The surface this binder covered was a mostly helical stretch of the flagellar protein FliJ from candidate division NC10, rich in leucine and alanine, with glutamates toward one end. The binder was a minibinder of 94 residues. All structures and binding outcomes here were computed, not measured.

Target sequence: MKRFRFPLQSVLAIREAKVDQAEAALAERQRSCRALRERLARLKDAEAEALAGLAMGERTAQPGPSPLPIRSAYLLGLGEQIGTLEAKLAAEQTEVVRLRQVLLERSREEQIIEHLRRRKVKMFRSEMVREQQIEIDEIAGARRAAIPLGRSVS

Starting binder: SKKERLIAYLKQLIEIFGDKAEDYREAIANVEERLAEEESPDPELEARLAALKAKAIKYEGGERRFRPLLEVVENNDPSDDSLDAVAAFVELIT

The two are predicted to dock like this:
Amino acid sequence: MKRFRFPLQSVLAIREAKVDQAEAALAERQRSCRALRERLARLKDAEAEALAGLAMGERTAQPGPSPLPIRSAYLLGLGEQIGTLEAKLAAEQTEVVRLRQVLLERSREEQIIEHLRRRKVKMFRSEMVREQQIEIDEIAGARRAAIPLGRSVS
Amino acid sequence: SKKERLIAYLKQLIEIFGDKAEDYREAIANVEERLAEEESPDPELEARLAALKAKAIKYEGGERRFRPLLEVVENNDPSDDSLDAVAAFVELIT
Repeated sequence: MKRFRFPLQSVLAIREAKVDQAEAALAERQRSCRALRERLARLKDAEAEALAGLAMGERTAQPGPSPLPIRSAYLLGLGEQIGTLEAKLAAEQTEVVRLRQVLLERSREEQIIEHLRRRKVKMFRSEMVREQQIEIDEIAGARRAAIPLGRSVS
Repeated sequence: SKKERLIAYLKQLIEIFGDKAEDYREAIANVEERLAEEESPDPELEARLAALKAKAIKYEGGERRFRPLLEVVENNDPSDDSLDAVAAFVELIT
């Protein structure tokens, strides 16, 4: 009984590994983007809250330094952090787009070989069925030929 | 009134900063397109891109901060001290 052997199996394995690598790289960058978005959301909430406190006139009777310079320094610090993280998120989003294209290209390359493998399996199975039928017909023909002329077993 | 003057000023700033942010984003896109067409580094063009990005961050950051200030001042009745604090902060970041 013949076994199916795919001549490009090692090429397929390489293509599958490249797809897995691209998937892992994309997933890592997507996690980075989500973490940056979550941090940005918290900082923007803190900024909006501090801006509202400034506009609502929180009491300034607390001991220590004037609240306005401290609030201004805090708001400037938040603005700077938000700007920095927005720039970083934009760079990470560009990398995600690039990695998606790499994944798509590697997936297409793998699917071409996988499609070819499936066609070869189908052809192999059809050939095996045909070979089995030929052998069945040869055995039946030999049995029929062994019967004297004028009688048939059919 | 002081409140109404501050509201008008914030609305003007939001419009000016938004328009400038959009103008700088368009300029950034144009420079990025030129850099993508060239295969060699162009240090002068990259320095210009960095300067344009710094300007865009400034105007976008200003607009982001002016909008919540406007909303709170419009929808509440801030004291004169609070209006002065908002005005001082707006001048600090413009």

At the start, the binder's second helix laid Arg65, Pro68 and Leu69 against target Leu51, and Val72 against target Ala52, Ala55 and Met56. Binder Arg64 formed salt bridges with target Glu47 and Glu86. From the third helix, Ser82 hydrogen-bonded to the backbone of target Gly57, while Ala85, Val86, Phe89 and Leu92 met nonpolar target side chains. All mutations below were in the binder, and each design was built from and compared with the running best.

Design 1 combined p.Asp19Gln and p.Val73Ile and was expected to be a stronger binder. Binder position 19, in the first helix, had no lasting target contact, and position 73 only grazed target Ala55 before and after. The contacts did not explain the gain. Both mutations were carried forward as the running best.

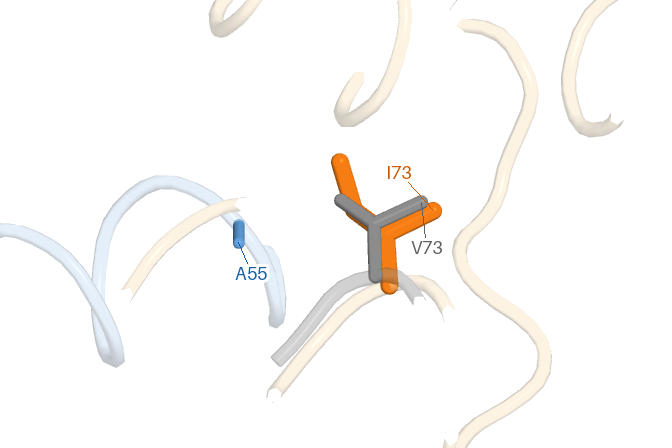
The p.Val73Ile site beside target Ala55, with the old side chain gray, the new one orange and target residues blue. The close-ups each come from a single predicted structure, whose polar contacts are dashed; the text follows the consensus of the predictions, so the two can differ.

In design 2, p.Ala85Ile, p.Phe89Met and p.Leu92Lys were predicted to diminish binding greatly. Binder Phe89 had spanned target Leu51, Leu54, Leu75 and Leu76, whereas methionine reached only Leu75 and Leu76. Binder Ile85 traded target Leu54 for Leu68 and Ser72, and binder Lys92 lay against target Leu76. The pose shifted, and binder Arg65 left target Glu47 and Leu51. Losing a broad ring among the leucines was a plausible cause, though not an isolated one.

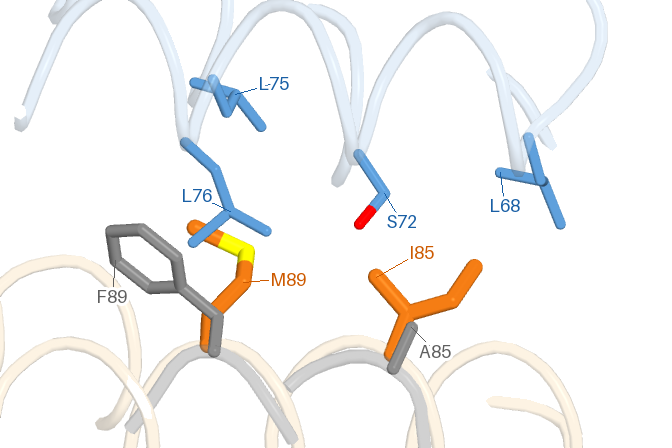
The p.Phe89Met and p.Ala85Ile sites with target Leu68, Ser72, Leu75 and Leu76, the old binder overlaid on the new pose.

Design 3, with p.Phe66Leu, p.Ile73Val and p.Ser82Gly, was less likely to bind, by the model. Glycine at binder position 82 lost the hydrogen bond to target Gly57 and merely brushed Leu54 and Ala55; it also tends to loosen helices. Binder position 66 stayed off the target, and Val73 reversed part of design 1, so the causes could not be separated.

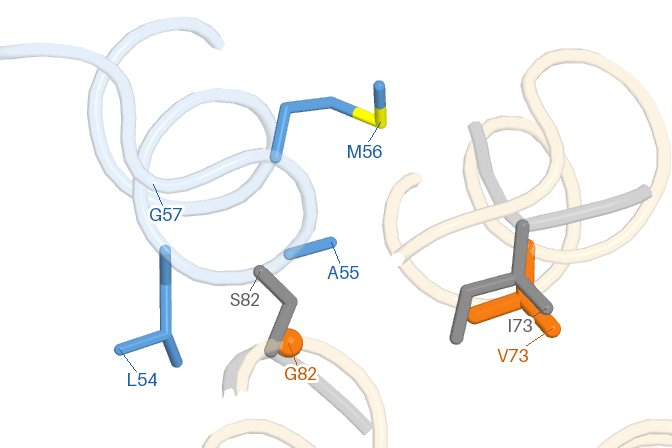
The p.Ser82Gly and p.Ile73Val sites with target Leu54 through Gly57.

The pair p.Val72Ile and p.Ile93Leu left predicted binding about unchanged in design 4. Binder Ile72 covered target Ala52, Ala55 and Met56 as valine had, and binder position 93 still just skimmed target Leu76. These conservative swaps were not kept.

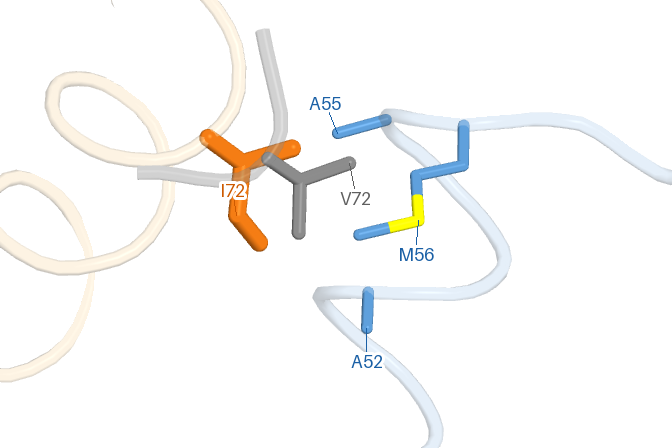
The p.Val72Ile site with target Ala52, Ala55 and Met56.

Design 5 carried p.Pro78Leu and p.Phe89Trp and was expected to be a far weaker binder. The model could not place it reliably. Tryptophan may have been too bulky for the target leucines around binder position 89, or the binder loop, which had grazed target Ala55, may have needed proline's stiffness.

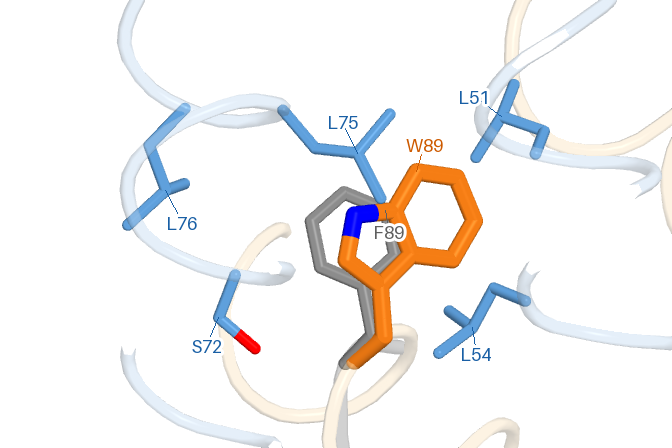
The p.Phe89Trp variant overlaid on the earlier pose, with target Leu51, Leu54, Ser72, Leu75 and Leu76.

Together, p.Pro68Ile, p.Ser79Pro and p.Phe89Tyr were predicted to boost binding in design 6. Binder Ile68 kept proline's contact with target Leu51 and added Ala48, and removing a proline may have steadied the second helix. Binder Tyr89 held target Leu51, Leu54 and Leu75, though not Leu76, while Pro79 in the loop lightly touched target Met56. Elsewhere, binder Ile57 gained target Glu86, and binder Arg64 left target Ile82 and sat near the like charge of Lys44. No single mutation could be credited, and all three entered the running best.

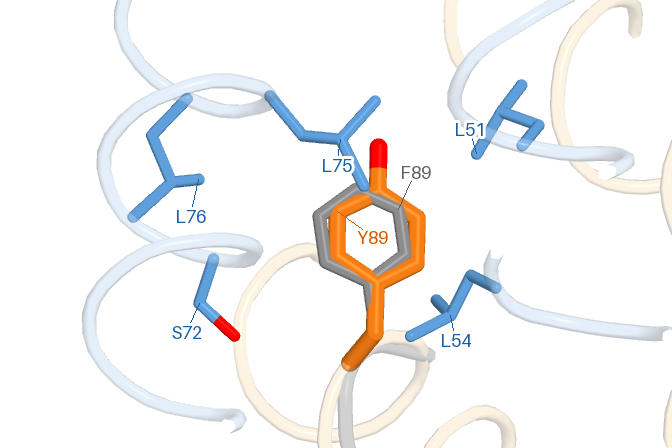
The p.Phe89Tyr site with target Leu51, Leu54, Ser72, Leu75 and Leu76.

Design 7, with p.Glu38Leu and p.Asp81Glu, was about as likely to bind as the running best, by the model. Neither binder position engaged the target before or after, and neither mutation was kept.

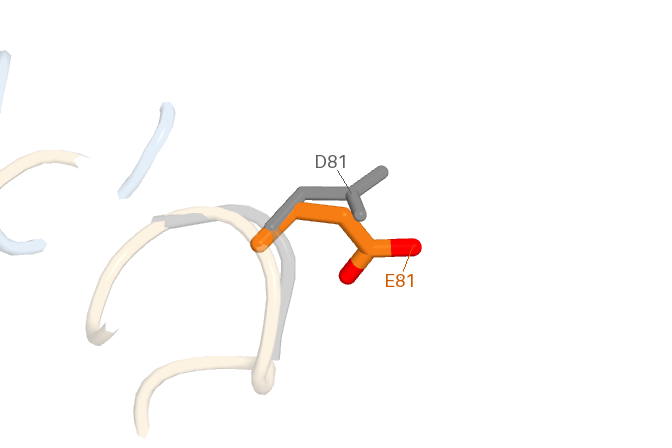
The p.Asp81Glu site, with no target residue close enough to draw.

With p.Asp77Glu and p.Asp81Glu, design 8 was expected to be a weaker binder. It adopted a different pose, with binder Glu81 against target Pro69 and Glu77 still making no steady contact. Since p.Asp81Glu had been tolerated in design 7, suspicion fell on position 77, where the shorter aspartate may have shaped the binder's loop.

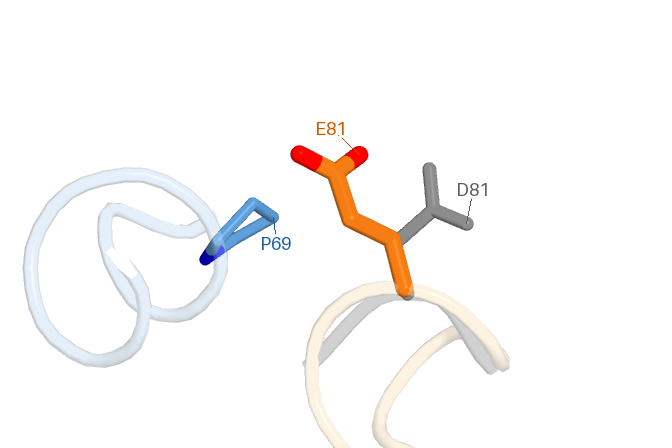
The p.Asp81Glu site with target Pro69, the old binder overlaid on the new pose.

Design 9 introduced p.Glu15Gly and p.Ser82Asn, with little predicted effect on binding. Binder Asn82 rested on target Ala55 and hydrogen-bonded to its backbone instead of Gly57's, apparently a fair exchange. Binder Pro78 gained target Met56, and position 15 lay outside the interface. The running best stayed.

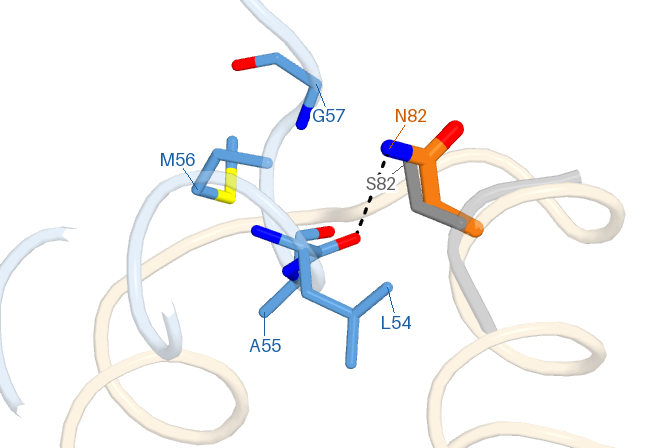
The p.Ser82Asn site with target Leu54 through Gly57.

For design 10, p.Glu32Lys, p.Asp81Glu and p.Ser82Asn gave much the same expected binding as the running best, which remained. Binder Asn82 again bonded to the backbone of target Ala55. Binder positions 32 and 81 stayed clear of the target, so the charge reversal at 32 had no obvious partner to affect.

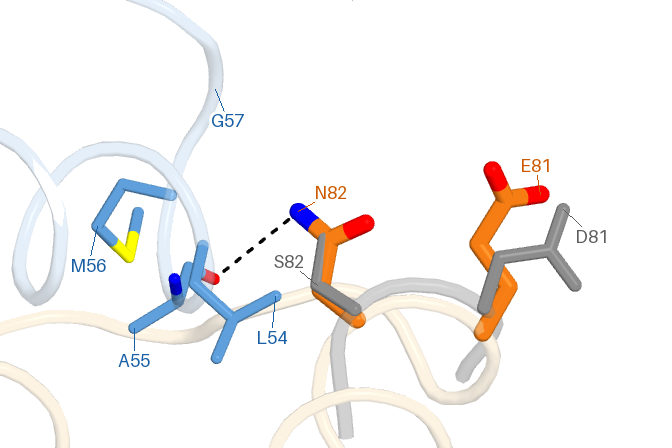
The p.Ser82Asn and p.Asp81Glu sites with target Leu54 through Gly57.

Design 11, bearing p.Asn76Val, p.Ser82Met and p.Val86Ile, was much less likely to bind, by the model. Binder Met82 lay against target Ala55 and Gly57 without serine's hydrogen bond. Binder Val76 kept target Met56, and Ile86 kept target Leu54 and Ala55, but binder Val72 lost Met56 and Ala85 lost Leu54. The added bulk may have pried the neighboring contacts apart.

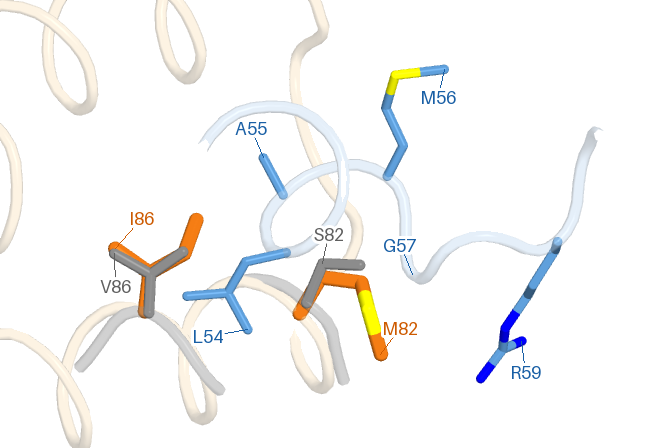
The p.Ser82Met and p.Val86Ile sites with target Leu54 through Gly57 and Arg59.

In design 12, p.Ile57Asn and p.Ser82Met were predicted to diminish binding. Binder Asn57 retained target Glu86 but lost Ala87. Binder Met82, now on target Ala55 and Met56, again lacked the hydrogen bond, and binder Ala85 again left target Leu54. The repetition suggested that methionine fitted poorly, even though binder Leu92 gained target Leu76.

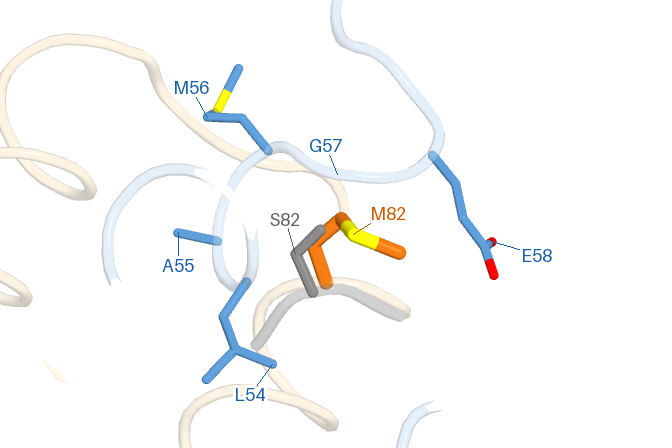
The p.Ser82Met site with target Leu54 through Glu58.

Design 13 combined p.Ile57Thr, p.Arg64Lys and p.Ser82Thr and was expected to be a weaker binder. In its altered pose, binder Thr57 and Lys64 had no stable target contacts, so the salt bridge from position 64 to target Glu47 was gone. Binder Thr82 met target Leu68 instead of bonding to Gly57. Keeping a positive charge and a hydroxyl had apparently not been enough.

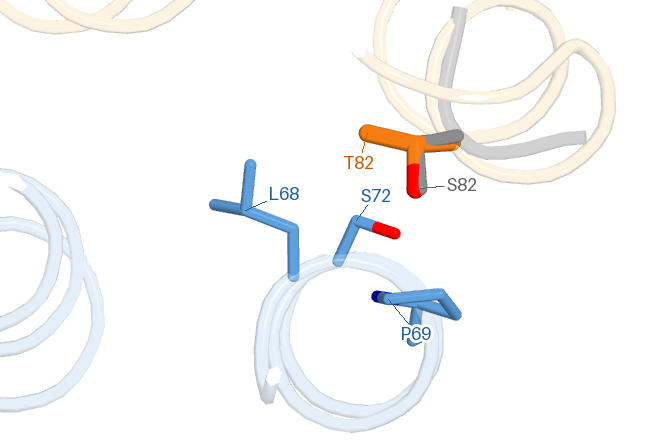
The p.Ser82Thr site with target Leu68, Pro69 and Ser72, the old binder overlaid on the new pose.

The mutations p.Ser82Asn and p.Ala88Asn left design 14 about equally likely to bind, by the model, and were not kept. This time binder Asn82 bonded to the backbone of target Leu54 while resting on Ala55. Binder Asn88 gave up only alanine's faint touch on target Leu68.

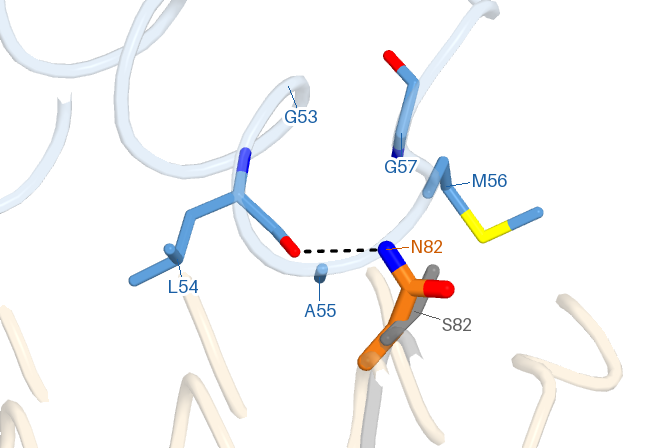
The p.Ser82Asn site with target Gly53 through Gly57.

Design 15 paired p.Val72Ile with p.Ser82Asn, and predicted binding hardly moved. Binder Ile72 kept target Ala52 and Met56 but not Ala55, which binder Asn82 covered while bonding to the backbone of target Leu54. Two tolerated mutations did not add up to a gain, so the running best stood.

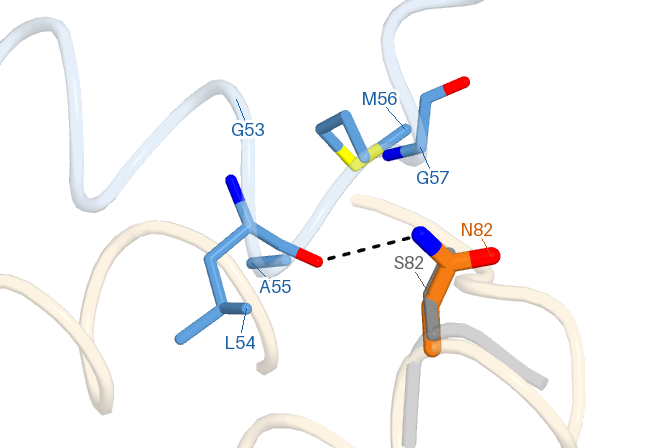
The p.Ser82Asn site with target Gly53 through Gly57.

With p.Ile68Gln, p.Ser82Tyr and p.Val86His, design 16 was expected to be a much weaker binder. No trustworthy complex emerged. Polar groups had replaced the binder's nonpolar contacts with target Ala48, Leu51, Leu54 and Ala55, and a large ring had replaced the serine at target Gly57. Any of these could have disrupted the fit.

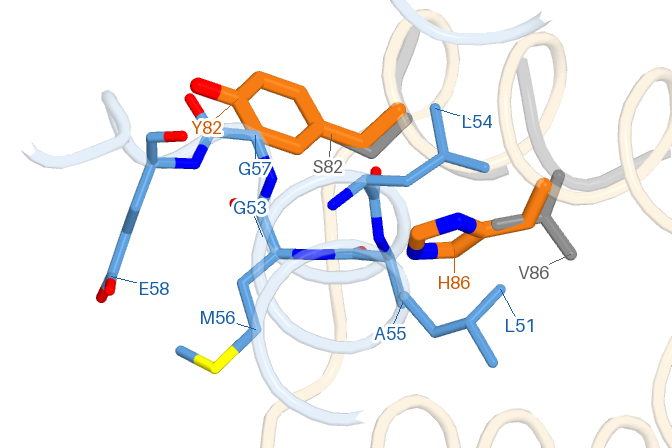
The p.Ser82Tyr and p.Val86His variant overlaid on the earlier pose, with target Leu51 and Gly53 through Glu58.

In design 17, p.Arg65His, p.Asn76Ile and p.Tyr89Glu were predicted to diminish binding sharply. Its placement was too uncertain to read contacts from. Histidine, shorter and mostly neutral, probably could not replace binder Arg65's salt bridge to target Glu47, and binder Glu89 would have put a charge among target leucines. The part played by binder Ile76, at the position that had touched target Met56, was unclear.

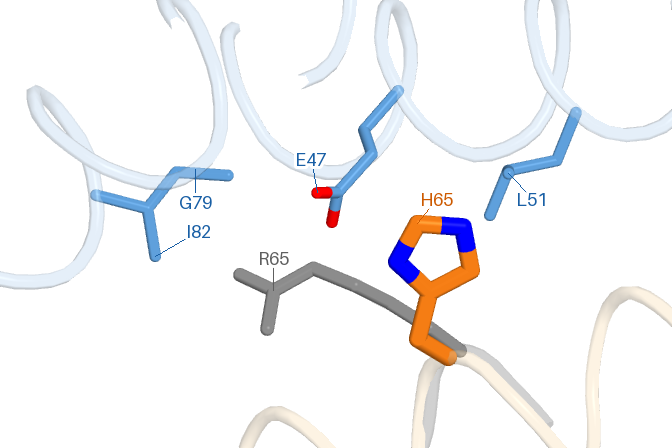
The p.Arg65His variant overlaid on the earlier pose, with target Glu47, Leu51, Gly79 and Ile82.

Design 18, with p.Ile57Arg, p.Pro79Val and p.Ala88Tyr, was expected to bind about as well as the running best, which stayed. Binder Arg57 lay along target Glu86 and Ala87 as isoleucine had, presumably using its long carbon stem. Binder Val79 lost a slight touch on target Met56, and Tyr88 settled against target Leu68 and Ser72 without a net gain.

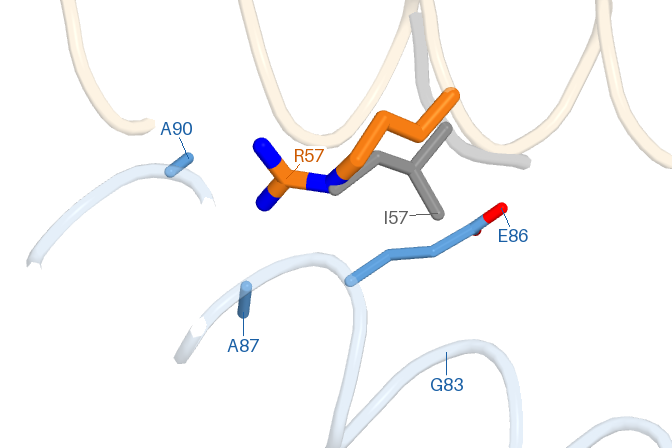
The p.Ile57Arg site with target Gly83, Glu86, Ala87 and Ala90.

The overall best was design 6, carrying p.Asp19Gln, p.Pro68Ile, p.Val73Ile, p.Ser79Pro and p.Phe89Tyr. It was expected to be a far stronger binder than the start, and its interface was modelled with confidence.

Final binder: SKKERLIAYLKQLIEIFGQKAEDYREAIANVEERLAEEESPDPELEARLAALKAKAIKYEGGERRFRILLEVIENNDPPDDSLDAVAAYVELIT

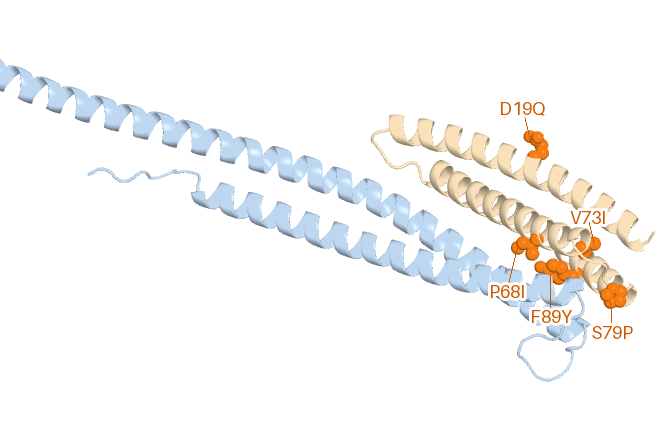
The final complex, with the target pale blue, the binder pale orange and side chains differing from the start as orange spheres.

The predictions favored a nonpolar core over target Ala48, Leu51, Ala52, Leu54, Ala55, Met56 and Leu75. The binder supplied it with isoleucine at 68, leucine at 69, valine or isoleucine at 72, compact alanine and valine at 85 and 86, and tyrosine or phenylalanine at 89. Around that core, they favored arginines at binder positions 64 and 65 for target Glu47, and isoleucine or arginine at binder 57 to cover target Glu86 and Ala87. At binder 82, they favored serine or asparagine, small side chains able to hydrogen-bond to the target backbone.

The changes to avoid, with the caveat that every design altered more than one position, were methionine, tryptophan or glutamate at binder 89; glycine, threonine or bulky residues at 82; polar residues at 68 and 86; asparagine or threonine at 57; replacing either interface arginine; and lengthening the binder's loop residue Asp77.